A nanobody against the SUMO ligase PIAS1

The target is the E3 SUMO-protein ligase PIAS1 from the obscura subgroup, possibly just one domain of it: MTNQGGVTFGFISDQHPIINDMVNSIKKMVAAHSVQKCFLVNNTFAARPDVPNIMVSLNCPVNERKIKVPCRGLACTHFLCFDAAAYLVKSLCENRWTCPLCHKWTPFHELCIDGYFLHVLQSGLLEQLDFEIKVHRNGAWSVPGREYQSISYISA

The starting design is a 118-residue nanobody: EVQLVESGGGLVQPGGSLRLSCAASDYTGPLLVAGWYRQAPGKGREFVAAIPRNGDAFYADSVKGRFTISRDNSKNTVYLQMNSLRAEDTAVYYCAAILSIDSDPDYWGQGTQVTVSS

Folding the sequences together gives this model.
Amino acid sequence: MTNQGGVTFGFISDQHPIINDMVNSIKKMVAAHSVQKCFLVNNTFAARPDVPNIMVSLNCPVNERKIKVPCRGLACTHFLCFDAAAYLVKSLCENRWTCPLCHKWTPFHELCIDGYFLHVLQSGLLEQLDFEIKVHRNGAWSVPGREYQSISYISA
Amino acid sequence: EVQLVESGGGLVQPGGSLRLSCAASDYTGPLLVAGWYRQAPGKGREFVAAIPRNGDAFYADSVKGRFTISRDNSKNTVYLQMNSLRAEDTAVYYCAAILSIDSDPDYWGQGTQVTVSS
């Protein structure tokens, strides 16, 4: 099989047409990244005084691949997110709808797009093997080892 | 081999109702998600509605409020109640599903024709 973009969990492909249409339904709700993400960044740094930045994975905790559609539950308070299709496939296979990061009940209709990760993934500044970013205290981000070429500020 | 079999199509006047059914043959496991797509003459296949086994249905904007998808898990059957039908609902309606035992699916049955005309 030449499907290098697809991921299978159990017996379901994340490229199944019904999964794609469920993801499209989630895309109708994008969490604001300028206000909510500043809050999440501050909470992360409050636990780590004197650290100028943190390393943040761009990989989904469900399938361990780079996130394509960055997703979170409305009630999630963590900075990290997961891939929408991967979460849907896992949740359907297990018949269990809990966030893989915080374990809160996270049903389909309470999913939304993470605007900060969406901005990062759509920036054009990532190369194929960039699986991590640095997030700075002011909410800016950069690619480790290429900070001057990749530093990006969320303008709103 | 598992097949999805649609039934309940027909000719109906505008404003009328039809109820479509879809059953999985030779399959006793759960339908993880079941749904309906439609294809009007000369157009591509269009999403209509889907329902996961836990019951949270979702719909295309064009049918929301008029169509209701439901399922009977004991019979592995999914239904589409279509009310307030319009001429633009004329299409072949196809059942689709994600099955618990097979990722390479009987996505599509052979379809059932719905024709809305006066």

Numbering runs sequentially along each chain, with no antibody scheme. All structures and binding effects here are model predictions, not experimental findings.

The binder sits against a target helix carrying I18, I19, D21 and M22, and reaches across to L92. Its V33 in CDR1 touches I18 and L92, while I98 in CDR3 rests against H16, I18 and I19. From CDR2, F58 covers D21, M22 and F108, and R53 hydrogen-bonds to the L92 backbone. In the framework, Y37 hydrogen-bonds to the target's D21, and D61 forms a salt bridge with its K28.

The first design swaps A to E at position 97 and L to I at position 99, both in CDR3. Modelled with the target, it is seemingly a far weaker binder. A97 only grazed the target's I18, L99 had no steady contact, and the variant cannot be placed reliably. A charge beside hydrophobic I18 may be costly, though the swaps are not separated.

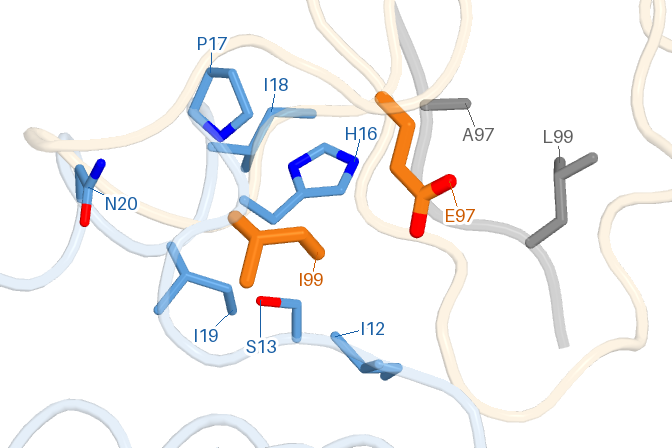
A to E at 97 and L to I at 99, overlaid on the earlier pose near target H16, P17 and I18, with old side chains gray, new ones orange and target residues blue. These views use one predicted model apiece and draw its polar contacts as dashes; the description keeps to bonds found in a majority of the models.

Next come L to Q at position 32, in CDR1, and A to M at position 97. Against the running best, still the starting design, they are predicted to make a poorer binder. Q32 loses leucine's light touch on the target's L92, and M97 gets no more from I18 than alanine did. The binder's A96 picks up I18, but its R53 and D56 slip off N95 and H109.

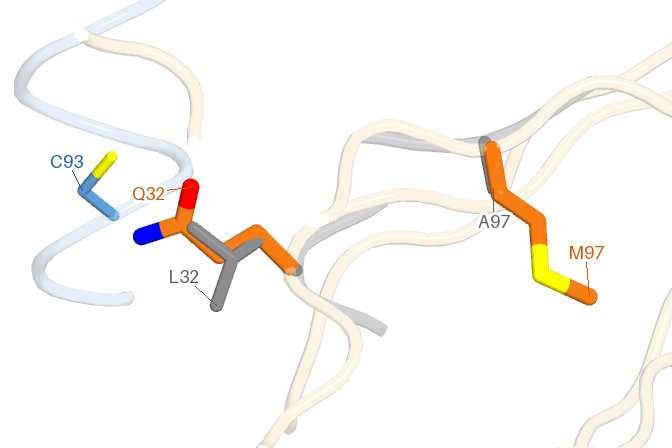
L to Q at 32 and A to M at 97 near target C93, with the old binder laid onto the new pose.

The next swap is L to M at position 31, in CDR1. My guess from the prediction is that it strengthens binding. Neither side chain touches the target steadily, so the contacts do not explain the gain. M31 joins the running best.

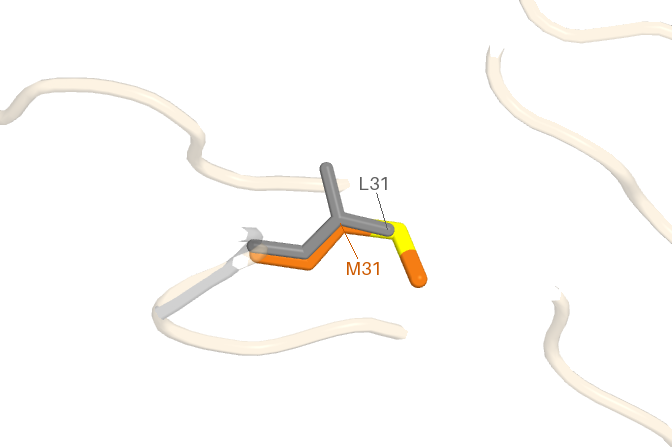
L to M at 31, with no target residue close enough to draw.

Then come M to P at position 31 and P to Y at position 105, in CDR3. The thing to know about this pair is that it greatly weakens the predicted interaction. Position 31 still makes no steady contact, and Y105 only brushes the target's H16, as proline did. Yet the pose shifts, R53 loses L92 and N95, and D61 loses its salt bridge to K28. Adding one proline and removing another may reshape the loops.

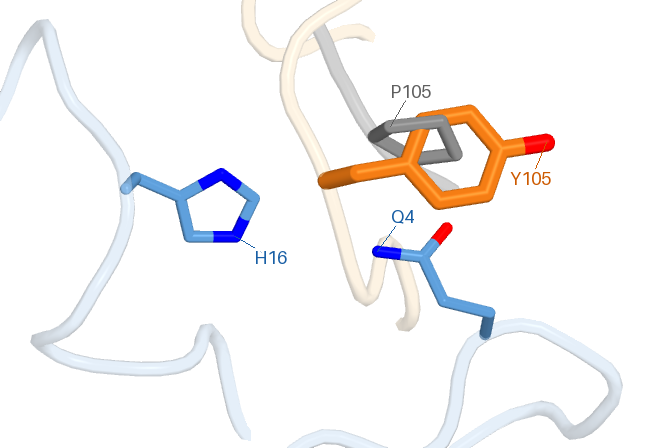
P to Y at 105, with target Q4 and H16.

For I to T at position 98, the computed binding verdict is strongly unfavorable. Isoleucine lay against the target's H16, I18 and I19, and with threonine no dependable pose emerges. Threonine keeps the branching but is shorter and polar, so it probably covers this largely hydrophobic patch too poorly.

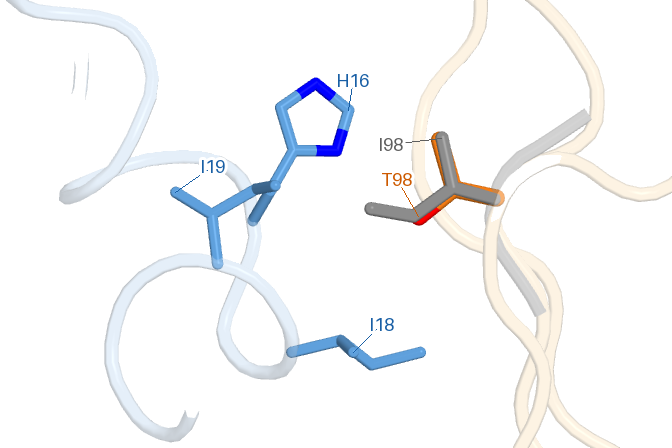
I to T at 98, overlaid on the earlier pose beside target H16, I18 and I19.

Another design has I to H at position 98 and I to Y at position 101, also in CDR3. As I read the prediction, it is a non-event for binding, although the pose is different. H98 keeps only the target's I19. I101 touched I12, V89 and C93 and made a backbone hydrogen bond to H16, whereas Y101 lies against V89 and K90, with a backbone bond to N63. The new contacts may offset the lost ones, and the running best stands.

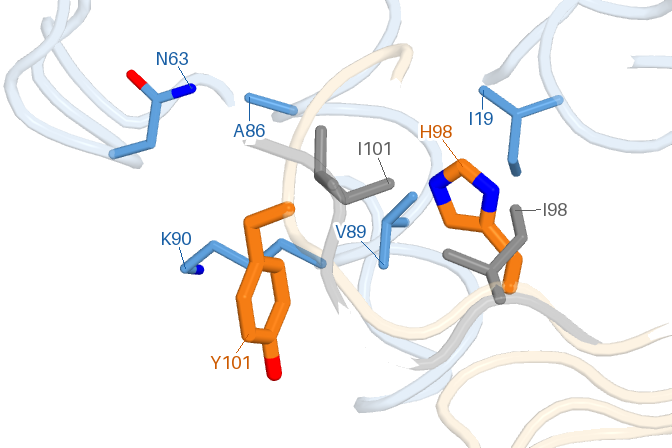
I to H at 98 and I to Y at 101 with target I19, N63, V89 and K90, the old binder laid onto the new pose.

The variant with I to W at position 101 and D to S at position 106, in CDR3, is seemingly a weaker binder when modelled. Tryptophan keeps the target's I12 and C93 and adds G10, but gives up V89 and the backbone bond to H16. Serine retains aspartate's hydrogen bond to H16, while losing its packing along H16, P17 and I18 and its bond to the I18 backbone. Either swap could be responsible.

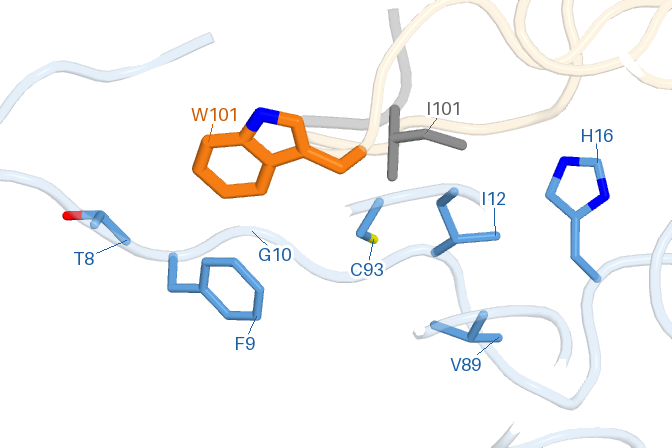
I to W at 101, with target G10, I12, H16, V89 and C93.

Against the running best, D to S at position 56, in CDR2, with P to A at position 105 is predicted to leave binding about the same. D56 rested on the target's H109, and serine only skims F108 and H109. Alanine grazes H16 as proline did. The binder's L32 gains C93, while I98 loses I18 and I101 loses V89 and its bond to H16. Neither swap is kept.

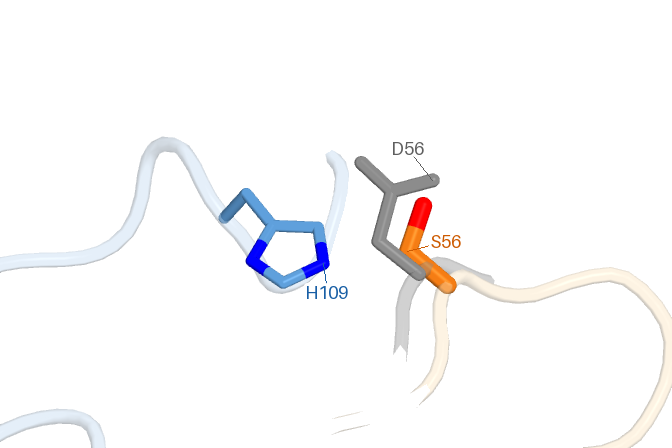
D to S at 56, beside target H109.

Now take A to Y at position 97 with D to Y at position 106. My guess, going by the model, is that they weaken binding severely. No trustworthy pose remains. Both original residues lay by the target's I18, with D106 also against H16 and P17, so the rings may crowd the start of that helix.

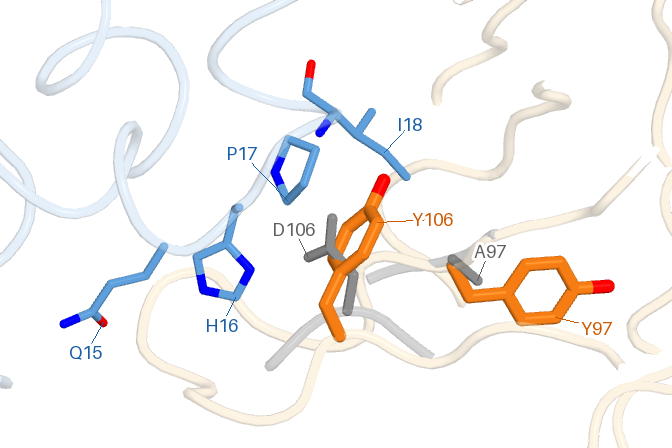
A to Y at 97 and D to Y at 106, overlaid on the earlier pose near target Q15, H16, P17 and I18.

The thing to know about V to S at position 33 is that it sharply weakens the predicted interaction. Valine touched both I18 and L92 on the target, and the serine variant finds no convincing placement. A hydroxyl probably sits badly between those greasy side chains, and nothing fills the space vacated.

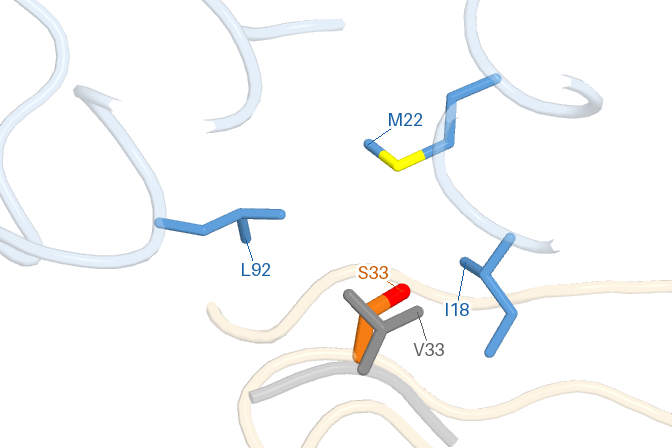
V to S at 33, with target I18, M22 and L92.

Looking at I to L at position 98 with D to S at position 106, the computed verdict is favorable. Leucine keeps the target's H16 and I19 and trades I18 for I12. S106 now merely brushes H16, and the binder's I101 loses V89, C93 and its bond to H16. Leucine's shape may suit the patch better, but it is not tried alone. Both swaps join M31 in the running best.

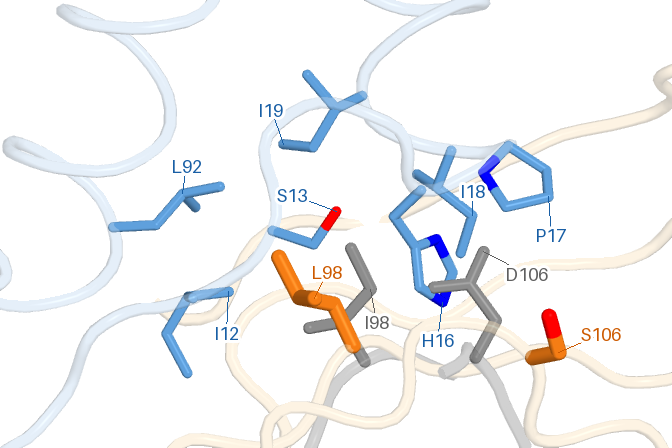
I to L at 98 and D to S at 106, with target I12, H16, P17, I18 and I19.

The way I see it, L to I at position 32 with S to Y at position 100, in CDR3, is a large predicted loss for binding. L32 by now touches the target's I12, L92 and C93, and isoleucine holds only L92. Serine grazed G10 and I12, while tyrosine, for all its bulk, only grazes I12. The pose shifts, pulling V33 off L92, Y37 off I18 and F58 off D21.

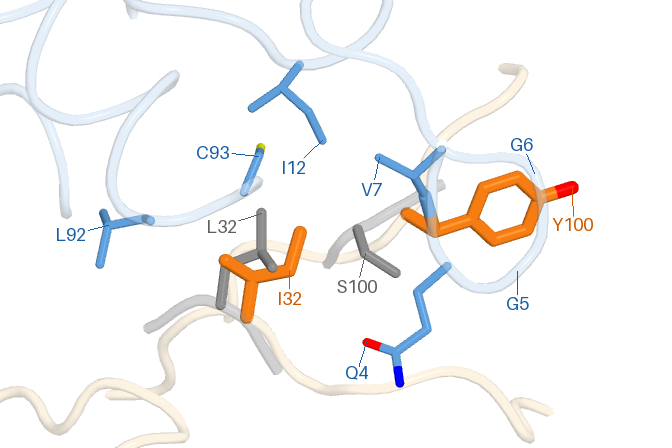
L to I at 32 and S to Y at 100, with target residues including I12, L92 and C93.

The variant with L to R at position 32, modelled in the complex, is seemingly a much weaker binder. It has no reliable pose. The nonpolar surface of the target's I12, L92 and C93 plausibly suits leucine and offers a long, charged side chain little in return.

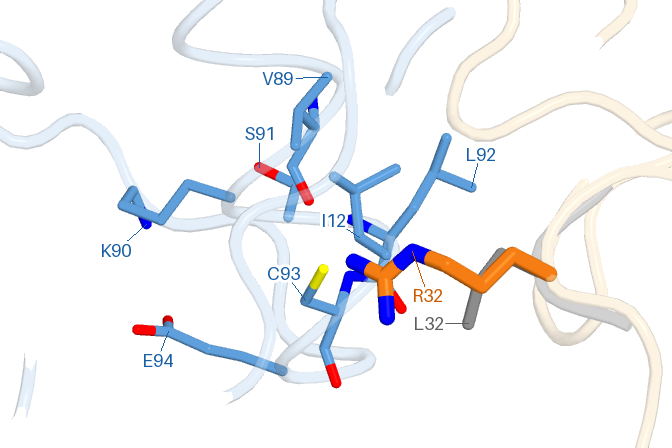
L to R at 32, overlaid on the earlier pose near target I12, L92 and C93.

Against the running best, A to R at position 57 with F to Y at position 58, both in CDR2, is predicted to make a far poorer binder. A57 made a backbone hydrogen bond to the target's H109, F58 lay against D21, M22 and F108, and the variant cannot be positioned with confidence. Either arginine's bulk and charge or tyrosine's hydroxyl could disturb that fit.

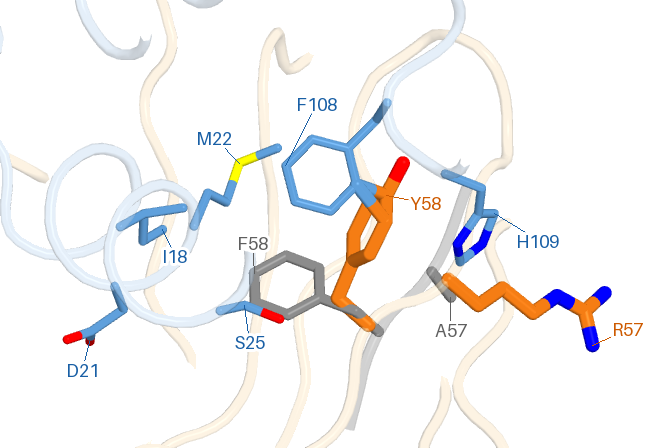
A to R at 57 and F to Y at 58, with target D21, M22, F108 and H109.

Then there is V to A at position 33 with P to L at position 52, in CDR2. My guess from the model is that the pair strengthens binding. Proline scarcely reached the target's M22 and L92, whereas leucine settles against both and also W97 and F108. A33 keeps I18 but releases L92, and the binder's Y37 loses I18. Alanine, small but still nonpolar, may make room for leucine, though neither swap is tested alone. Both are kept.

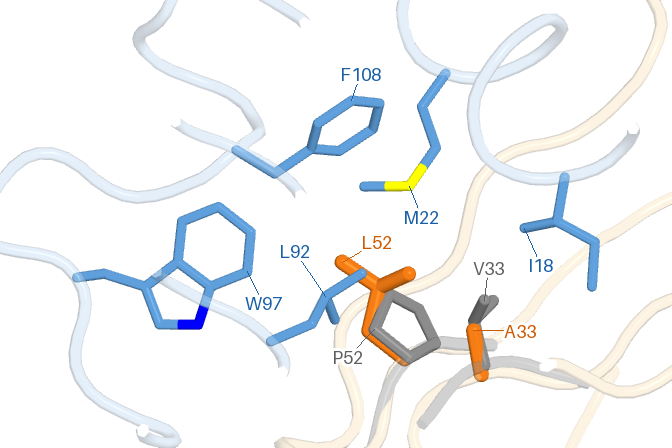
V to A at 33 and P to L at 52, with target I18, M22, L92, W97 and F108.

That design is the best overall. It carries M31, A33, L52, L98 and S106, has a confidently modelled interface, and is predicted to bind far better than the start: EVQLVESGGGLVQPGGSLRLSCAASDYTGPMLAAGWYRQAPGKGREFVAAILRNGDAFYADSVKGRFTISRDNSKNTVYLQMNSLRAEDTAVYYCAALLSIDSDPSYWGQGTQVTVSS

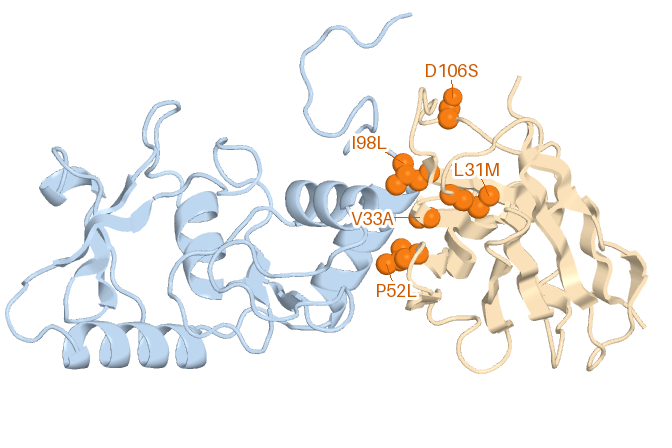
The whole final complex, target pale blue and binder pale orange, with side chains that differ from the start as orange spheres.

For this target, the predictions favor well-fitted hydrophobic side chains. They put the binder's L32 against I12, L92 and C93, L52 against M22, L92, W97 and F108, and L98 against I12, H16 and I19. Position 33 suits a small nonpolar residue by I18, and F58 supplies an aromatic face for D21, M22, S25 and F108. Hydrogen bonds surround this core, from the binder's Y37 to D21 and the P17 backbone, from R53 to the L92 and C93 backbone, and from the backbones of A57 and A97 to H109 and H16 respectively. Methionine is favored at 31, for reasons the contacts do not show.

The clearest things to avoid are arginine at 32, serine at 33 and threonine at 98. Larger residues at 97, changes at 57 and 58, and proline at 31 also fare poorly in the predictions, though each comes only in paired swaps.